# Substitutions in a minibinder against a CopC domain-containing protein

The target is a CopC domain-containing protein from Gammaproteobacteria.

Target sequence: MFTAWRLSVVNFRKLLAAASLVSLLASCSAANNYTPLLNSEPGAGEIITERTPRTLRLFYAALPDVDNSELTLTGPEGDYSLRGLHTMGADDLMVEIYQPALTNGSYTVKWKTRVEGDSAIYAGQYSFDVAIPE

Starting binder sequence: QPDFDYPLKPGLNRDDLEEMEERQWAFYLEILAVLETLPPGSKRARELEARAEYHYQMYLRYRAARQQ

The two are predicted to dock like this:
């Protein structure tokens, strides 16, 4: 029987014309601790109130070098094991959060990677909170 | 083919298993969409085919766990 599983199209709309008018301060960013990290899930500063996160996903300005990337997660129970570091092909790193179980509290992600077209190795960190009502 | 030597995350109830099953399927489909944009047989395409297979197999694992 027909079961149409529609592909979720990841629409990357690159607004190059708008970027040329607004975002080209990159030449000045070398003095401002430039980072290729654009976004994450959970996000930096996010307060999660519904479900503990199952994965970390970090989005970069260009394709990260997965084999030479590092991610760590720390929080209330110390170090959390992460499994299956890979890319989804969306200029990203993804990993499963494995053990121990996440509880309410603050979490810090530390990352290190290199992105395509840039020979520098970048590192950074960000935090998110889990605050699920009891 | 991904290595599945580690067990599924313990302590998942039925709703958690359903969520994980759905997330793995969504990840699988996301990679398939990226693959449509790549030259067939390219190095990047072959790498992403392996990742799609990983998510497809994880989907099957969570589905099996949910259906017990």
């Amino acid at each position: 029987m027909f079961t149409a599983w529609r592909l979720s199209v990841v629409n990357f709309r690159k607004l190059l014309a708008a970027a040329s008018l607004v975002s080209l301060l990159a030449s000045c960013s070398a003095a401002n601790n430039y980072t290729p990290l654009l976004n994450s899930e959970p996000g930096a500063g996010e307060i999660i109130t519904e479900r503990t996160p199952r994965t970390l996903r970090l989005f970069y300005a260009a394709l990260p070098d997965v084999d030479n990337s590092e991610l760590t997660l720390t929080g209330p129970e110390g170090d959390y094991s992460l499994r299956g570091l890979h890319t989804m092909g969306a200029d990203d790193l993804m990993v499963e959060i494995y053990q121990p179980a996440l509880t309410n509290g603050s979490y810090t992600v530390k990352w290190k990677t290199r992105v395509e077209g840039d020979s520098a190795i970048y590192a950074g960190q960000y935090s998110f909170d889990v605050a699920i009502p009891e | 083919q991904p290595d599945f030597d580690y067990p599924l995350k313990p302590g998942l109830n039925r709703d958690d298993l359903e969520e994980m099953e759905e997330r793995q399927w969504a990840f699988y489909l996301e990679i398939l969409a990226v693959l449509e944009t790549l030259p067939p047989g390219s190095k990047r395409a072959r790498e992403l085919e392996a990742r799609a297979e990983y998510h497809y197999q994880m989907y099957l694992r969570y589905r099996a766990a949910r259906q017990q």

All structures and effects on binding here come from computational prediction, not from measurement.

## Trial 1: F27V

F27, on the binder's first helix, rests against target M88 and M94. The predicted verdict on valine here is a far weaker binder, so the starting design remains the reference, the design to beat.

The variant cannot be placed on the target with confidence. Valine is probably too short to reach both methionines, and its branching next to the backbone suits a helix poorly.

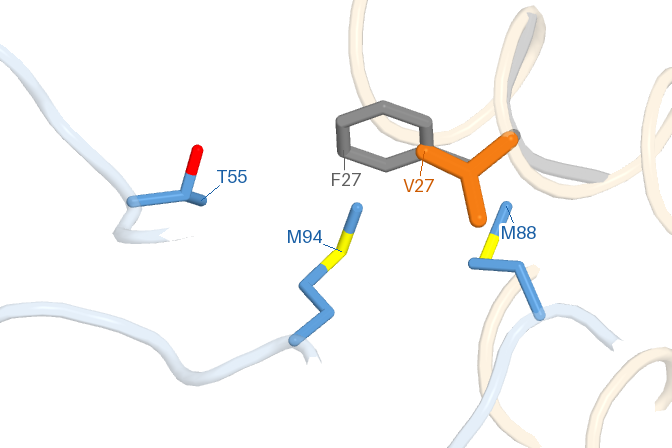
F27V laid onto the earlier pose, with the old side chain gray, the new one orange, and target T55, M88 and M94 blue. In every panel, a dashed line is a polar contact in that particular model; some don't hold up in repeat predictions, and the text doesn't count them.

## Trial 2: L29V

Binder L29, also on the first helix, has no lasting contact with the target. The L29V variant is predicted to bind about as tightly as the reference and is not kept. Valine finds no steady partner either, which likely explains the indifference.

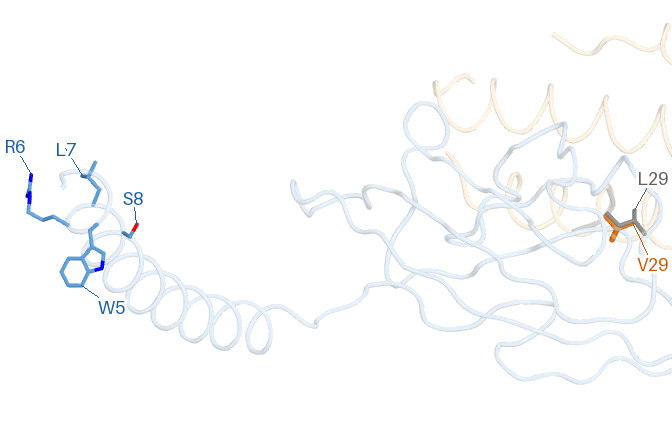
L29V with target W5, R6, L7 and S8.

## Trial 3: R23M

R23, on the binder's first helix, hydrogen-bonds to target T55. The computed binding call for methionine is a large gain, and this variant becomes the reference.

M23 lies against target R54 and T55. Elsewhere, binder P7 gains a backbone hydrogen bond to target R83, binder F27 reaches target T55, and binder P10 takes over from Y6 against target Y98. Methionine plausibly helps by removing a positive charge beside the target's R54 while offering a nonpolar surface to that arginine's carbon chain.

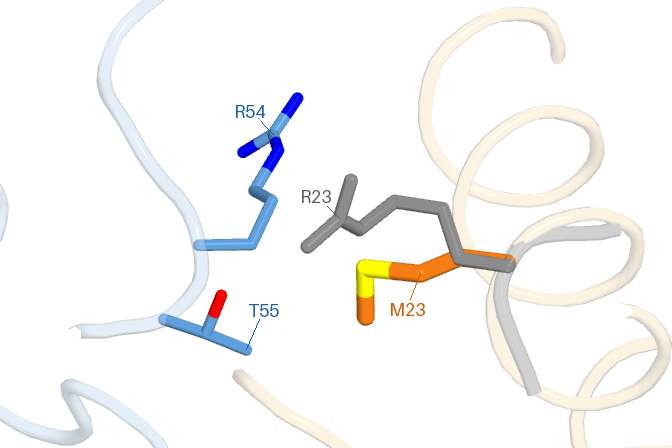
R23M with target R54 and T55.

## Trial 4: I31W

Binder I31 leans on target M88 from the first helix. Compared with the reference, tryptophan produces far looser predicted binding, so isoleucine stays. No reliable pose emerges, perhaps because the double ring cannot fit where isoleucine sits.

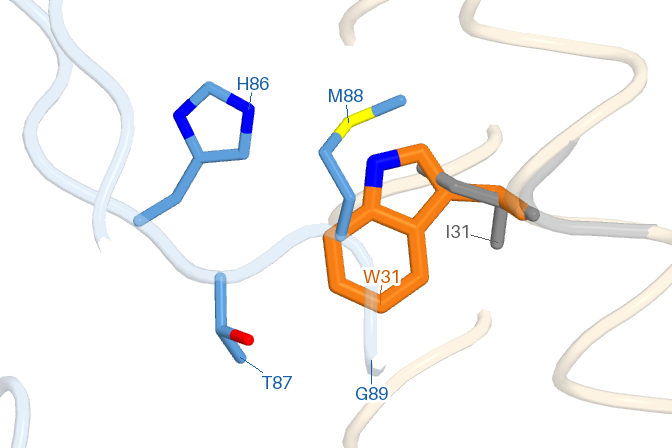
I31W laid onto the earlier pose, with target H86, T87, M88 and G89.

## Trial 5: H55Y

H55, on the binder's second helix, hydrogen-bonds to H86 in a target loop. For the tyrosine variant, the computed verdict is an improved binder, and H55Y is carried forward.

Y55 keeps that hydrogen bond and also presses against target H86 and M88. Binder L48 now reaches M88 too, while binder M23 loses touch with target T55. The larger ring seems to add packing without giving up the polar interaction.

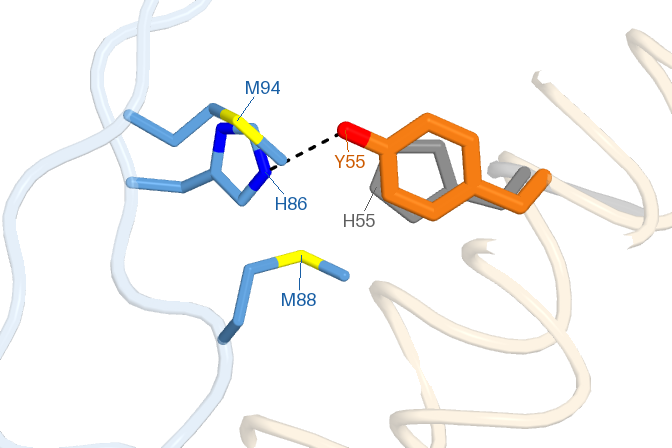
H55Y with target H86, M88 and M94.

## Trial 6: D15N

D15, on the binder's first helix, only grazes target R51. With asparagine, the modelled complex is about as tight as the reference, which stands. N15 makes no consistent contact, suggesting that this peripheral charge contributes little.

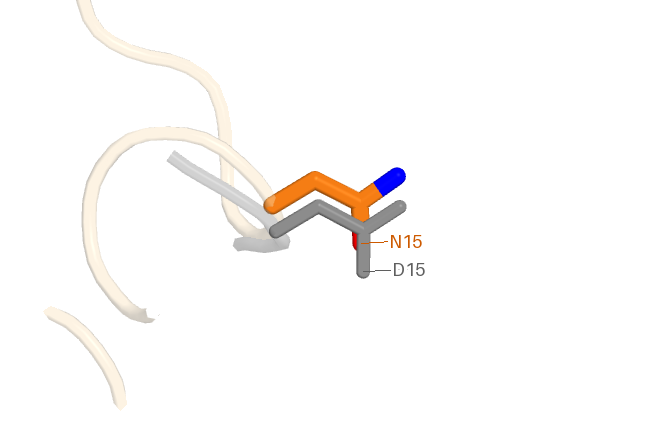
D15N, with no target residue near enough to draw.

## Trial 7: I31F

Binder I31, still against target M88, now becomes phenylalanine. The binding prediction is a large loss, and the substitution is dropped.

F31 also touches target M88, but binder L48 no longer does. Together with the tryptophan result, this suggests that an aromatic ring here crowds the packing around the target's methionine.

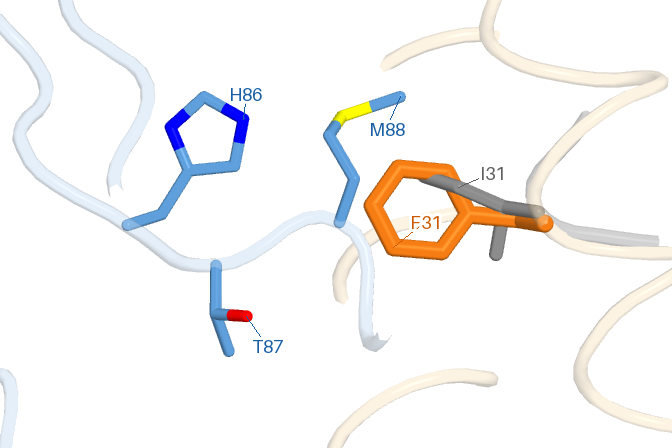
I31F with target H86, T87 and M88.

## Trial 8: R51M

The binder's own R51, on the second helix, lies against target H86. Methionine here produces looser predicted binding than the reference and is set aside.

M51 still touches that histidine, so the contacts alone do not explain the loss. Possibly arginine's flat end group covers the ring better than a slender methionine can.

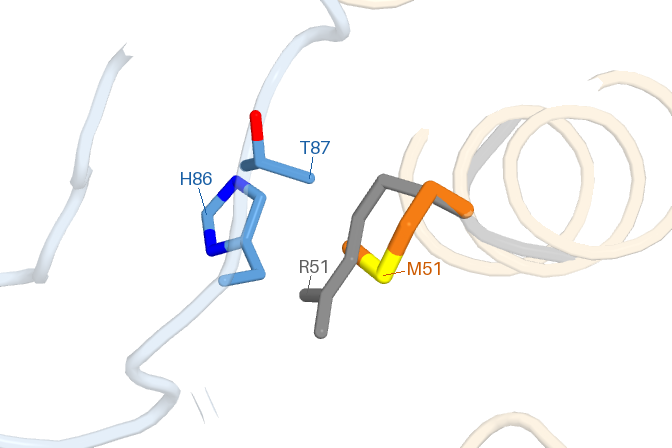
R51M with target H86 and T87, the old binder laid onto the new pose.

## Trial 9: D16E

D16, on the binder's first helix, forms salt bridges with target R51 and R54. The predicted verdict on the longer glutamate is an equivalent binder, so aspartate stays.

E16 bridges only to target R54. Keeping a negative charge near these arginines may matter more than the exact pairing.

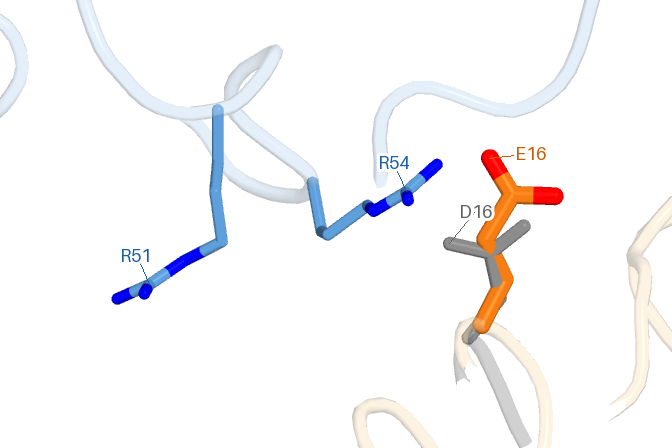
D16E with target R51 and R54.

## Trial 10: R44L

In the reference, R44 on the binder's second helix just brushes target L63 and E116. The leucine variant is expected to bind about equally tightly and is not adopted.

L44 settles against target L63, and binder L48 picks up target T87. These added contacts are perhaps too peripheral to matter.

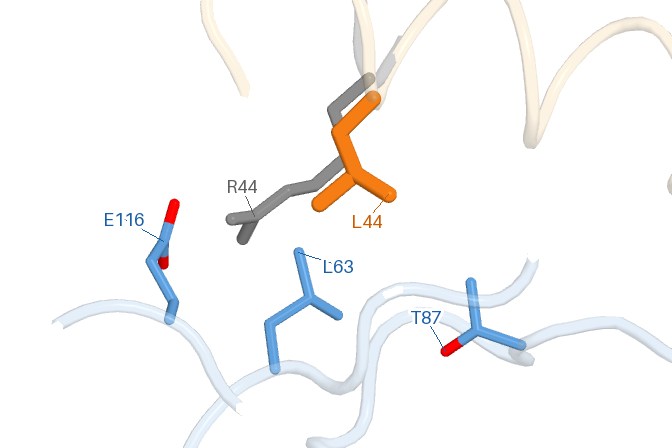
R44L with target L63, T87 and E116.

## Trial 11: R51W

Binder R51, resting on target H86, now becomes tryptophan. The computed binding call is a gain, and R51W joins R23M+H55Y in the reference.

W51 covers both G84 and H86 of the target. A broad ring probably suits this stretch of loop, where glycine leaves the backbone accessible. That would fit the predicted order of tryptophan over arginine over methionine, from most flat surface to least.

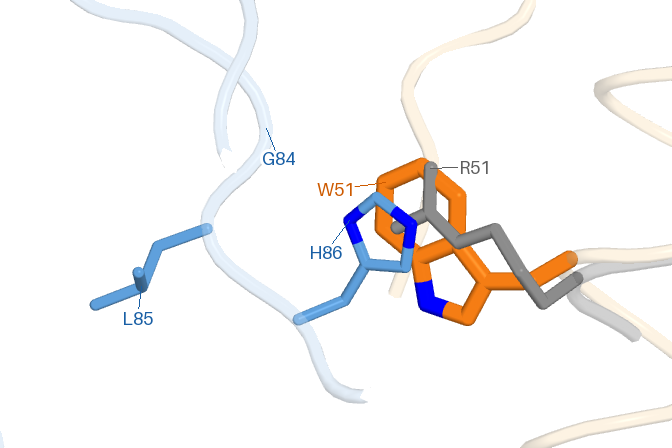
R51W with target G84, L85 and H86.

## Trial 12: Y55L

Binder Y55 hydrogen-bonds to target H86 and packs against both H86 and M88. Relative to the reference, leucine gives looser modelled binding, so tyrosine stays.

L55 touches both residues but cannot form the hydrogen bond. Binder L48 loses target M88, binder Y6 loses its hydrogen bond to the backbone of target G84, and binder P7 shifts its backbone bond from target R83 to Y98. Binder P10 and E19 gain packing against target Q99 and R54, respectively. Histidine and leucine each seem to supply only part of what tyrosine offers.

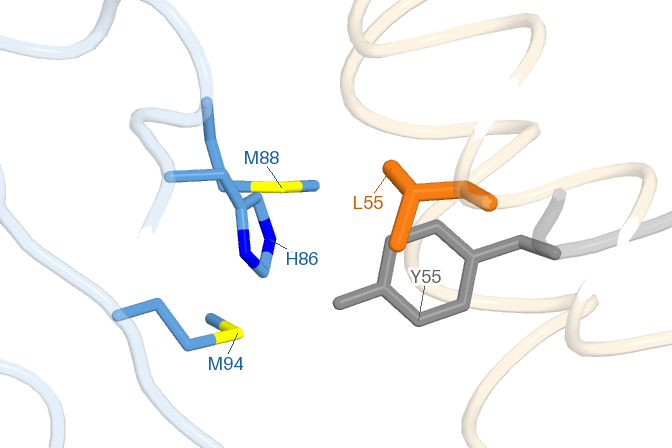
Y55L with target H86, M88 and M94.

## Trial 13: Y62R

Y62, on the binder's second helix, makes only glancing contact with target E96. The predicted verdict on arginine is an impaired binder, and the reference is unchanged.

Despite its complementary charge, R62 forms no stable contact with that glutamate or any other target residue. The contacts leave the loss largely unexplained, though tyrosine might support the binder's own fold.

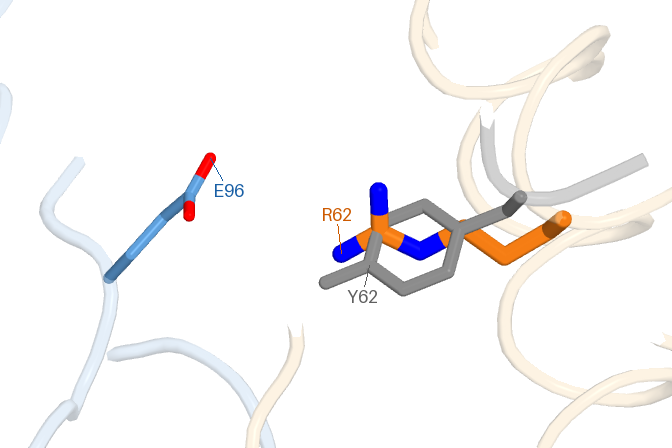
Y62R with target E96.

## Trial 14: E30K

E30, on the binder's first helix, forms a salt bridge with target R57 and touches target M88. The lysine variant is computed to bind about as tightly as the reference, which keeps E30.

K30 gives up both interactions and puts a positive charge near target R57, while binder F27 gains contact with target T55. The contacts do not explain this tolerance. The salt bridge may simply be worth little, as is common for charges exposed to water.

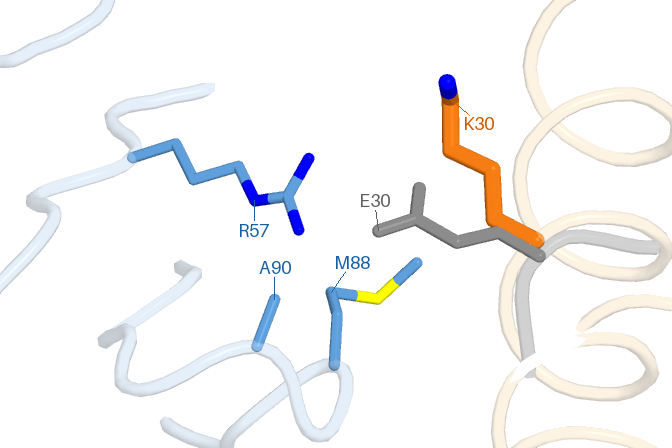
E30K with target R57, M88 and A90.

## Trial 15: F27L

Binder F27, which spans target M88 and M94, now becomes leucine. The binding prediction is essentially no change, and phenylalanine is retained.

L27 reaches both methionines, and binder M23 regains target T55. Set beside the valine result, this suggests that the position needs hydrophobic reach but can do without a ring.

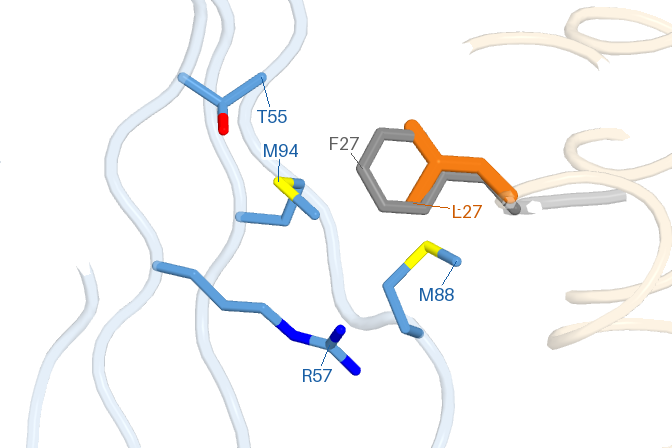
F27L with target T55, R57, M88 and M94.

## Trial 16: V34M

V34, on the binder's first helix, sits against target G89. Methionine produces predicted binding equivalent to the reference and is not carried forward. M34 touches target A90 as well as G89, but the extra contact may only offset the cost of ordering a flexible side chain.

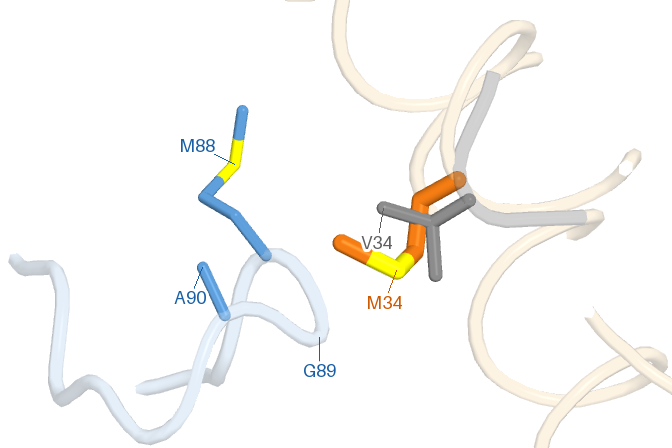
V34M with target M88, G89 and A90.

## Trial 17: R44H

In the current reference, binder R44 rests against target L63. The computed verdict on histidine is an equivalent binder, so arginine stays.

H44 keeps the same contact. With arginine, leucine and histidine faring alike, this position appears undemanding.

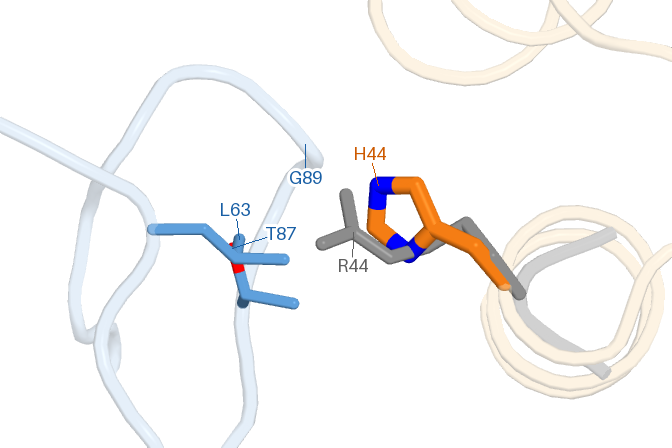
R44H with target L63, T87 and G89.

## The best design: R23M+R51W+H55Y

The top-ranked variant carries R23M+R51W+H55Y. It is predicted to bind far better than the starting design, and its interface is modelled with confidence.

Final binder sequence: QPDFDYPLKPGLNRDDLEEMEEMQWAFYLEILAVLETLPPGSKRARELEAWAEYYYQMYLRYRAARQQ

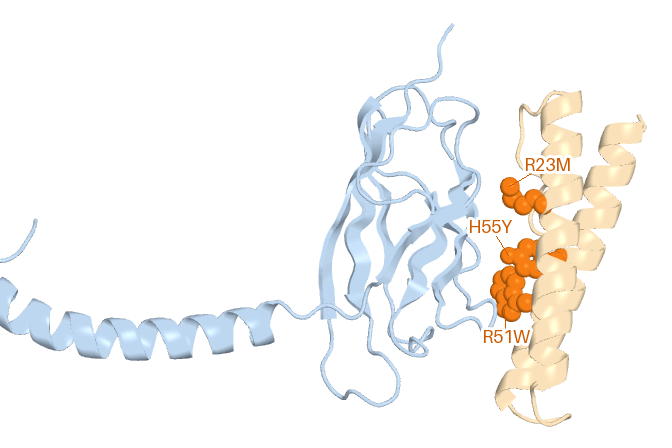
The whole final complex, with the target pale blue, the binder pale orange, and side chains that differ from the start as orange spheres.

## What this target wants from a binder

The predictions favor well-fitted packing around the target loop from G84 to G89. On the binder's second helix, that means a broad ring at position 51, where tryptophan covers target G84 and H86, and tyrosine at 55, which combines packing with a hydrogen bond to H86. Methionine at 51 and leucine at 55 fare worse.

On the first helix, size appears decisive around target M88. Binder position 27 favors phenylalanine or leucine, long enough to meet both target M88 and M94, while position 31 favors the compact isoleucine. Valine at 27 and either tryptophan or phenylalanine at 31 bring the largest predicted losses.

Beside target R54, the predictions strongly favor methionine over arginine at binder position 23. Binder D16 and E19 supply salt bridges to the target's arginines nearby, although no trial removes either charge. Binder Y62 is better kept than changed to arginine, while binder positions 15, 29, 30, 34 and 44 accept the substitutions tried with little change in predicted binding.